# Designing a minibinder for DNA polymerase mu

A phenylalanine sits among leucines on a helix of the target, therian DNA polymerase mu, with arginine, lysine and glutamate side chains nearby.

Target sequence: GTPPSTRFPGVAIYLVEPRMGRSRRAFLTGLARSKGFRVLDACSSEATHVVMEETSAEEAVSWQERRMAAAPPGCTPPALLDISWLTESLGAGQPVPVECRHRLE

Starting binder sequence: SIDVEEFVREVKEIFKFDEEEAERALYELLRREADQISPDFVLELAEMLNRRQFRIFLELFLRVLEEKERERERRRQ

Structure prediction before any mutation:
């Protein structure tokens, strides 16, 4: 069979839908997958990079606290990131290092 | 449909001006052409624009998609 087309081990992206909008999320998902990124359809413990739009630091932390309360002990929390991390990574064709300016908290 | 090479030339001319003017001009271009910009078109652009130009293009295009979706929703009300 055809091998999986993901290129970046250790990177699993989840795009948080309510704030991002359906059209934008679908477009970004298609583009990212075409560049070899793994994009998750649903939030799961596999996520390493969680991307949110129009989300305050407070909202991002609250979202993560709820998720971590349900997670297995010892899970590494994902990075909670502004859309800029994704758009820069797409422009580079590979995941860019996470910087303070990308983090929501 | 629009020609990628011609679009790139127009975008590069826009980027010769100061950043605020360039972003406004690029936004207006994208508003006009959004329906013809597919993921495949964007992949071609990624090969022809530098990293900064592509990032700005993509961020503005995503804003245009949001604006057009909101306009469609307002018309249904």
């Amino acid at each position: 069979g055809t091998p999986p087309s993901t290129r970046f081990p250790g990177v699993a992206i989840y795009l948080v839908e309510p704030r991002m909008g359906r059209s934008r999320r679908a477009f970004l998902t298609g583009l990212a997958r075409s560049k070899g990124f793994r994009v998750l359809d649903a939030c799961s413990s596999e996520a390493t990079h969680v991307v949110m739009e129009e989300t305050s630091a407070e909202e991002a932390v609250s979202w993560q606290e709820r998720r971590m309360a349900a997670a297995p002990p010892g899970c590494t929390p994902p990075a909670l990131l502004d859309i800029s991390w994704l758009t820069e990574s797409l422009g580079a064709g590979q995941p860019v290092p996470v910087e303070c300016r990308h983090r929501l908290e | 449909s629009i020609d990628v090479e011609e679009f790139v030339r127009e975008v590069k001319e826009i980027f010769k001006f100061d950043e605020e003017e360039a972003e406004r001009a690029l936004y207006e271009l994208l508003r006009r052409e959004a329906d013809q910009i597919s993921p495949d078109f964007v992949l071609e652009l990624a090969e022809m624009l530098n990293r900064r130009q592509f990032r700005i293009f993509l961020e503005l295009f995503l804003r245009v998609l949001e604006e057009k979706e909101r306009e469609r929703e307002r018309r249904r009300q």

All structures and outcomes here are computed, with changes in binding judged by how a predictive model rates each interface. Mutations are always in the binder, and each variant is compared with the template, the best design so far. The first template is the starting binder, which has no reliable placement on the target.

## 1. What do L65M and E66R do in helix 4?

The variant ranks better and becomes the template. The binder now has a defined position, with M65 against target R24 and F27. R66 forms salt bridges with target E53 and E54, despite lying near the like charge of target R24. Arginine plausibly suits this acidic pair better than glutamate, though neither mutation is tested alone.

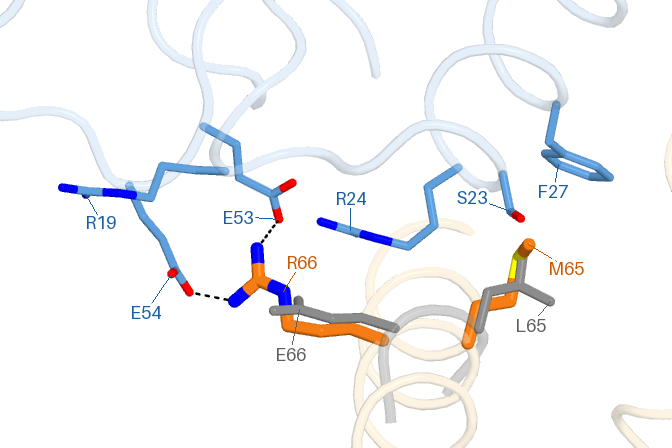
E66R and L65M near target R24, F27, E53 and E54, with old side chains gray, new ones orange and target residues blue. Here and below, any dashes link polar atoms that lie close in one sampled model; the description keeps to bonds found in a majority of the models.

## 2. How does A46S in helix 3 fare with R55K in helix 4?

The modelled interaction gets stronger, and both are kept. A46 only grazes target K35, whereas serine's hydroxyl hydrogen-bonds to it. K55 rests against target E88 as the arginine does, and adds a salt bridge. Either new polar contact could account for the gain.

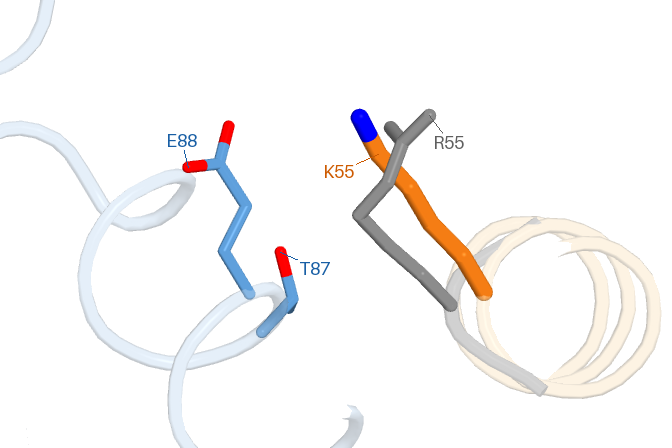
R55K beside target T87 and E88.

## 3. What follows from L43F in helix 3?

It is predicted to be helpful and joins the template. Both side chains lie against target S34 and K35, but the ring may cover the lysine's hydrocarbon stem more fully. Binder L58 also gains contact with target F27.

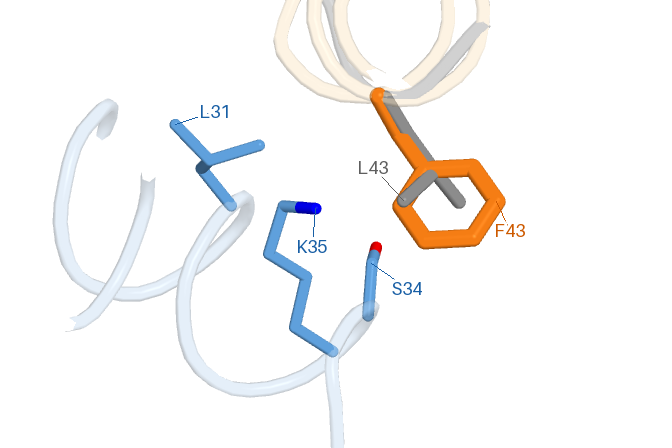
L43F with target L31, S34 and K35.

## 4. How do F54T and M65Q affect helix 4?

The variant ranks far worse. T54 still meets target G91, but Q65 trades methionine's packing against target S23, R24 and F27 for a hydrogen bond to R24. Binder L58 and L62 also lose F27, so weaker nonpolar coverage of that ring is a likely cause.

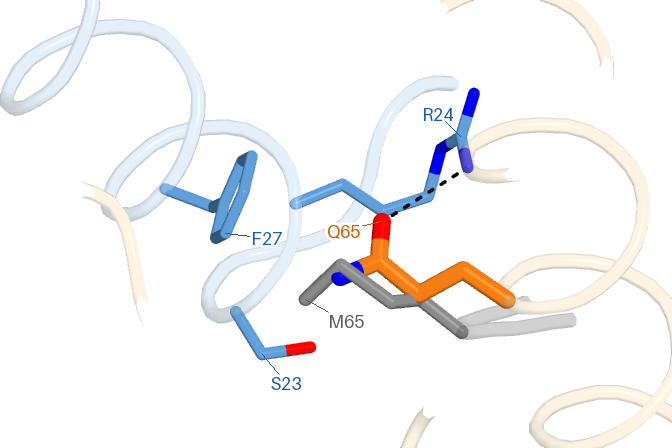
M65Q with target S23, R24 and F27.

## 5. What happens when helix 4 takes F54Q, L58I, L62M and M65F?

The design underperforms in silico and binds in a different modelled orientation. Q54 leaves target G91 to hydrogen-bond with target R24. I58 keeps target F27 but gives up L31, T87 and L90, while M62 shifts toward target S23 and A26. F65 finds no lasting partner. No single mutation can be blamed for the rearrangement.

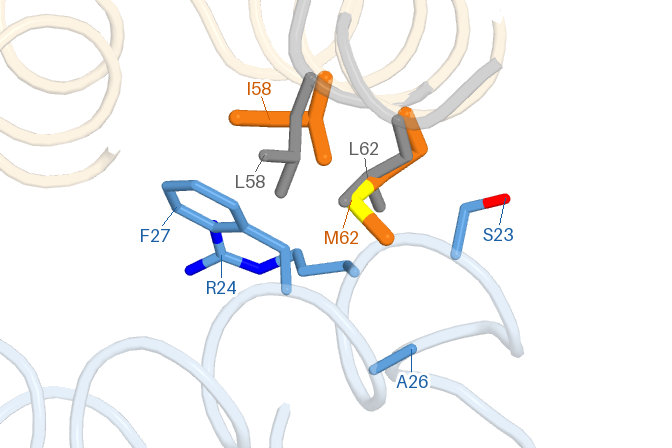
L62M and L58I near target S23, R24, A26 and F27, with the old binder laid onto the new pose.

## 6. What comes of V42L in helix 3 and F61V in helix 4?

The modelled interaction gets weaker. L42 still touches target F27 and L31, and V61 still touches F27, but binder L58 and L62 lose that ring. Resizing its neighbours may disturb how they fit around it.

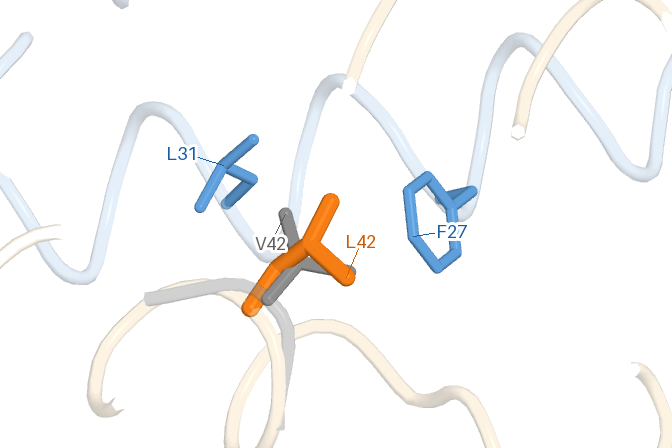
V42L beside target F27 and L31.

## 7. How does the loop mutation S38D fare with L62V in helix 4?

This is expected to be a much weaker binder, and the model cannot place it reliably. In the template, S38 only brushes target F27, while L62 fits against target R24, F27 and L28. Valine may be too short to fill that space, and aspartate may be unwelcome near the ring.

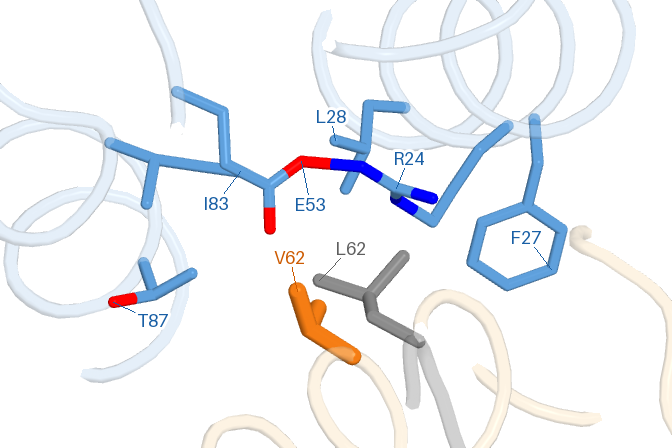
L62V with target R24, F27 and L28.

## 8. What about S38T in the loop and P39A in helix 3?

The pair outperforms the template in silico and is carried forward. Position 38 still only skims target F27, and position 39 still lies against target F27, G30 and L31. These unchanged contacts do not explain the gain.

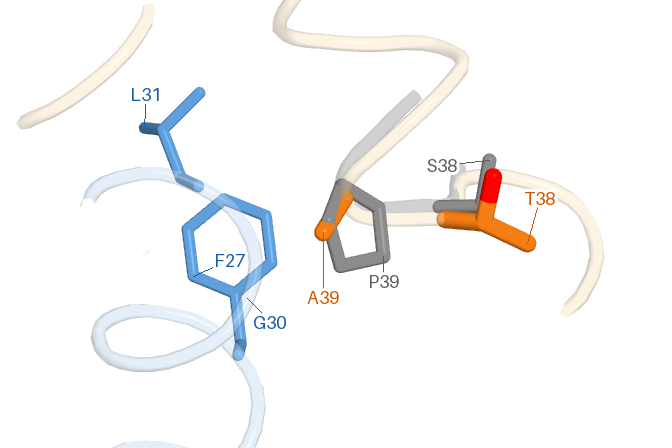
P39A and S38T near target F27, G30 and L31.

## 9. What do F43Y, S46D, R51K and L62W do across helices 3 and 4?

They rank far worse, leaving no dependable binding position. The replaced residues engage target S34 and K35 (F43), K35 (S46), G91 and A92 (R51), and R24, F27 and L28 (L62). Tryptophan may be too bulky at 62, but any of the mutations could contribute.

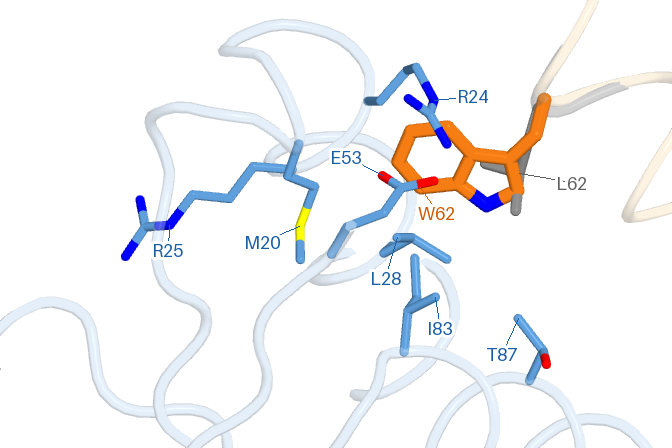
L62W near target R24, L28 and I83, with the variant laid onto the earlier design's pose.

## 10. How does A39H in helix 3 combine with R66E in helix 4?

The combination is predicted to be very harmful. H39 hydrogen-bonds to the target backbone at G30 and L31 but loses F27, as do binder L58 and L62. E66 gains a salt bridge to target R24 while surrendering those to target E53 and E54. The new polar contacts apparently cannot repay these losses.

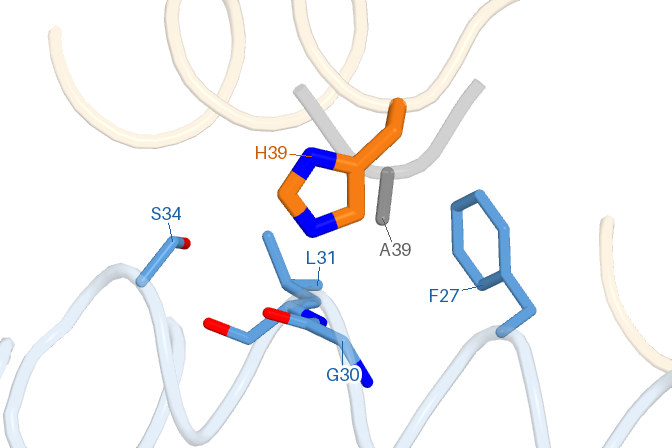
A39H with target F27, G30 and L31.

## 11. What results from F43T in helix 3 and M65W in helix 4?

The modelled interaction gets much weaker. T43 makes only glancing contact with target L31 and S34, losing phenylalanine's packing against K35. W65 keeps methionine's partners, target S23, R24 and F27. The contacts point toward position 43, although tryptophan's bulk may also matter.

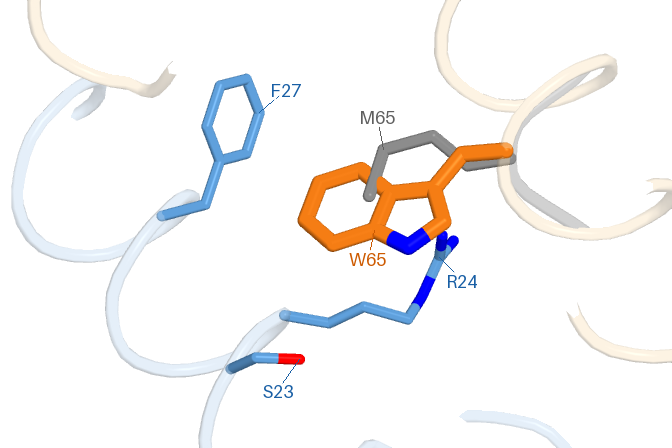
M65W near target S23, R24 and F27, with the old binder laid onto the new pose.

## 12. What does F54M do in helix 4?

It is predicted to be harmless but brings no clear gain, so the template stays. Methionine covers target G91 as phenylalanine does, suggesting that a ring is unnecessary here. Binder E59 picks up a hydrogen bond to target T87, while the backbone hydrogen bond between binder L62 and target R24 disappears.

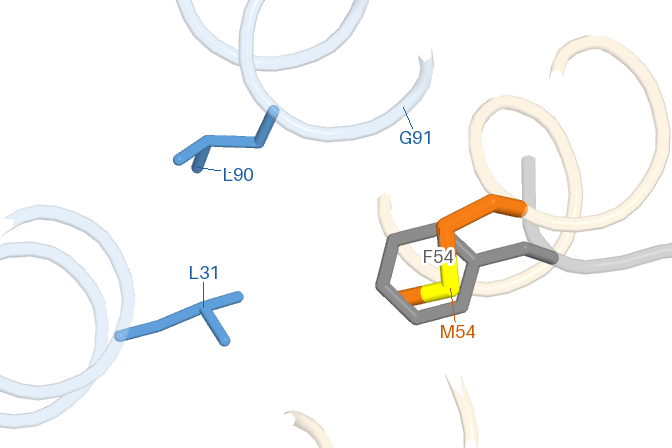
F54M near target L90 and G91.

## 13. How does K12R in helix 1 fare with R51A, F54M and E59V in helix 4?

The variant is expected to be a stronger binder and becomes the template. Position 12 stays clear of the target. A51 keeps target A92 but releases G91, which M54 still covers. V59 settles against target T87, where glutamate has no stable contact, and binder K55 regains its salt bridge to target E88. Since F54M alone is neutral, the other mutations probably matter, with valine's new packing a plausible contributor.

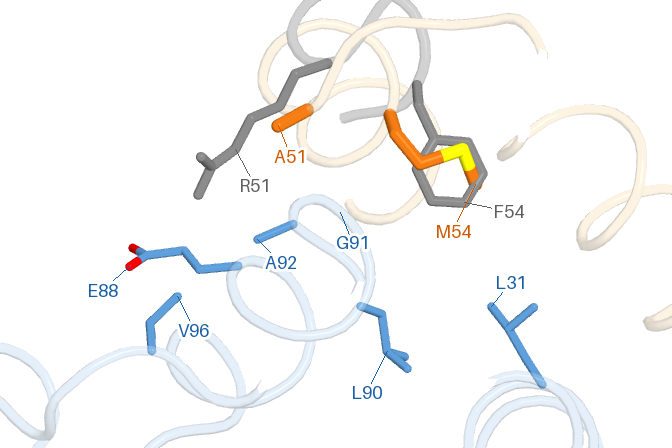
R51A and F54M near target L90, G91 and A92.

## 14. What happens with V42F and F43L in helix 3?

The design ranks worse. F42 keeps target F27 but loses L31, and L43 only brushes target L31, S34 and K35. The salt bridge from binder K55 to target E88 also goes. The result agrees with the earlier preference for phenylalanine at 43, though V42F may share the cost.

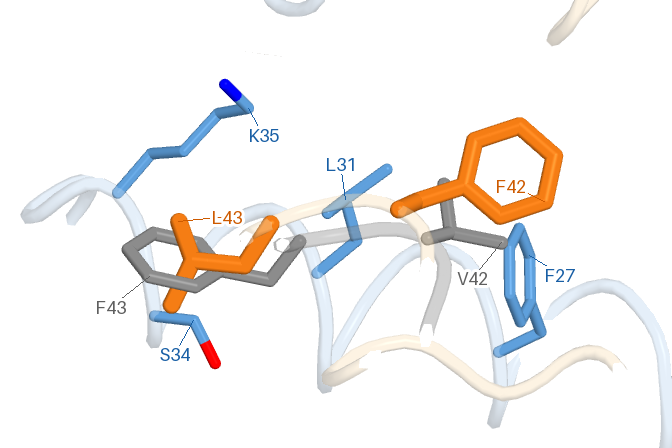
F43L and V42F with target F27, L31, S34 and K35.

## 15. How do K55N and L62F affect helix 4?

They underperform by a wide margin in silico. N55 replaces the salt bridge to target E88 with hydrogen bonds to target T87 and the E88 backbone. F62 retains target L28 but loses R24 and F27, and binder L58 loses target F27 and L31. The rigid ring may be prying the helix away.

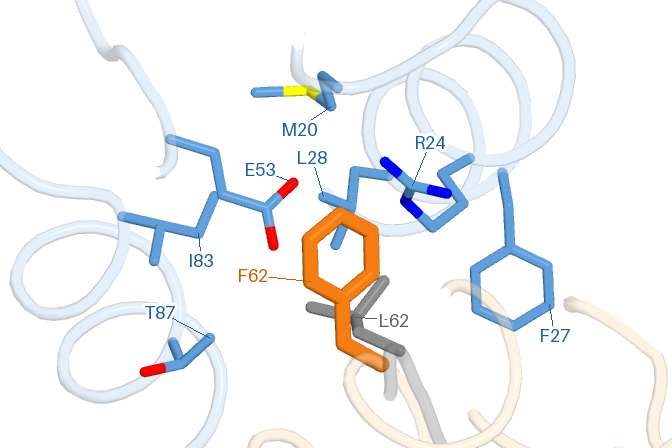
L62F with target R24, F27 and L28.

## 16. What follows from T38K in the loop and S46D in helix 3?

The pair is predicted to be very harmful, and the binder no longer docks reliably. Lysine puts a long, charged chain where threonine skirts target F27. Aspartate replaces the serine that hydrogen-bonds to target K35. It might seem a natural partner for that lysine, yet both variants carrying S46D rank far worse, though neither isolates it.

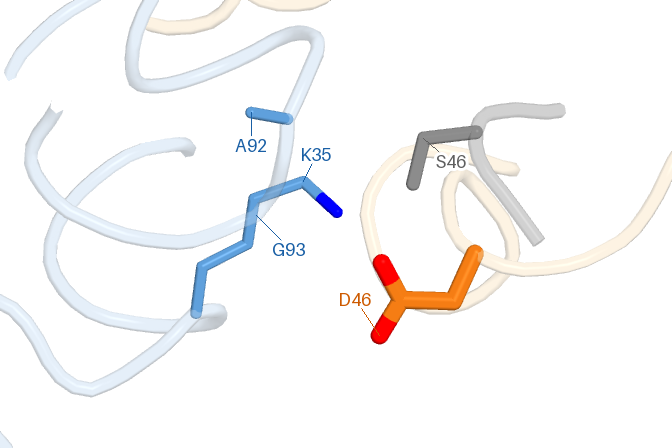
S46D near target K35 and A92, with the variant laid onto the earlier design's pose.

## 17. What comes of V42W in helix 3 and L58V in helix 4?

The variant ranks far worse, with no well-defined complex. In the template, V42 meets target F27 and L31, and L58 spans those same residues plus target T87 and L90. Tryptophan probably crowds this patch, while valine may fall short of it.

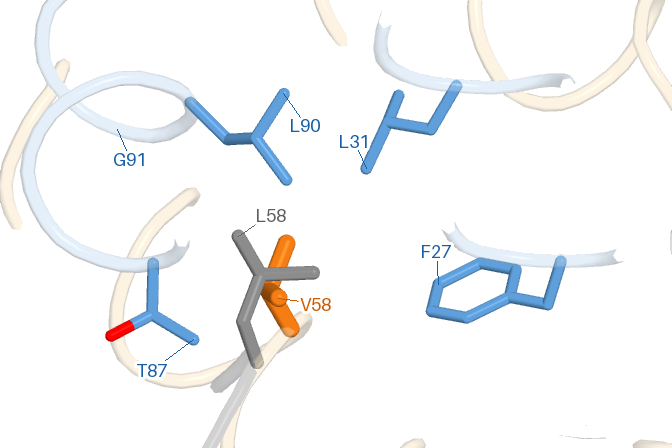
L58V with target F27, L31, T87 and L90.

## 18. What does K55R do in helix 4?

The modelled interaction is about as strong as before, and the template keeps lysine. Arginine still rests against target E88 but forms no salt bridge, so that bridge appears dispensable here.

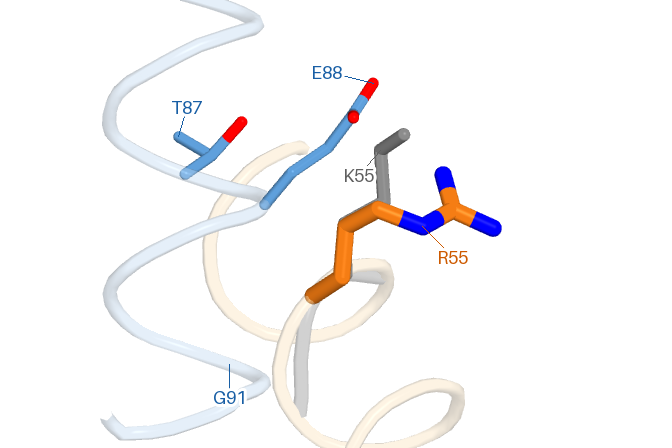
K55R near target T87, E88 and G91.

## What the target wants

The best design is variant 13, which ranks far better than the start and has a confidently predicted interface. It carries K12R, S38T, P39A, L43F, A46S, R51A, F54M, R55K, E59V, L65M and E66R.

Final binder sequence: SIDVEEFVREVREIFKFDEEEAERALYELLRREADQITADFVFELSEMLNARQMKIFLVLFLRVMREKERERERRRQ

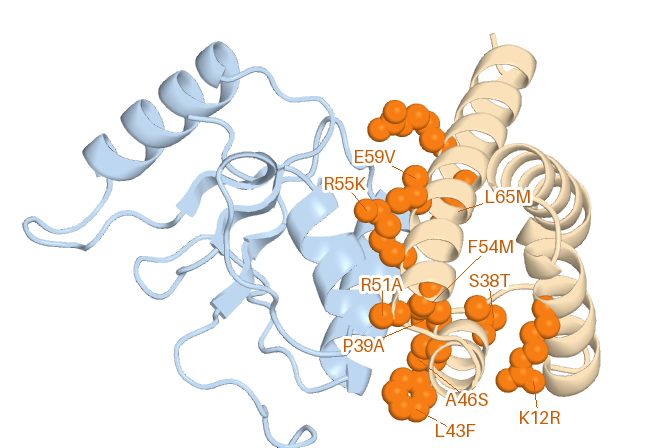
The final complex, with the target pale blue, the binder pale orange and side chains that differ from the start as orange spheres.

The predictions favor a close nonpolar fit around target F27, supplied by binder A39, V42, L58, F61, L62 and M65. Leucine looks best at 58, reaching target L31, T87 and L90, and at 62, reaching target R24 and L28. Every variant that changes 42, 58, 61 or 62, or replaces M65, ranks worse, though always with accompanying mutations.

Around this core, the predictions favor phenylalanine at binder 43 against target S34 and K35, and a small hydroxyl at 46 for K35. They accept methionine or phenylalanine at 54 over target G91, small nonpolar residues at 51 and 59 against target A92 and T87, and lysine or arginine at 55 beside target E88. At 66 they favor arginine, facing target E53 and E54.

They argue against bulky rings at binder 42, 62 or 65, shortening either core leucine, charge at 38, aspartate at 46, and trading packing around target F27 for new hydrogen bonds.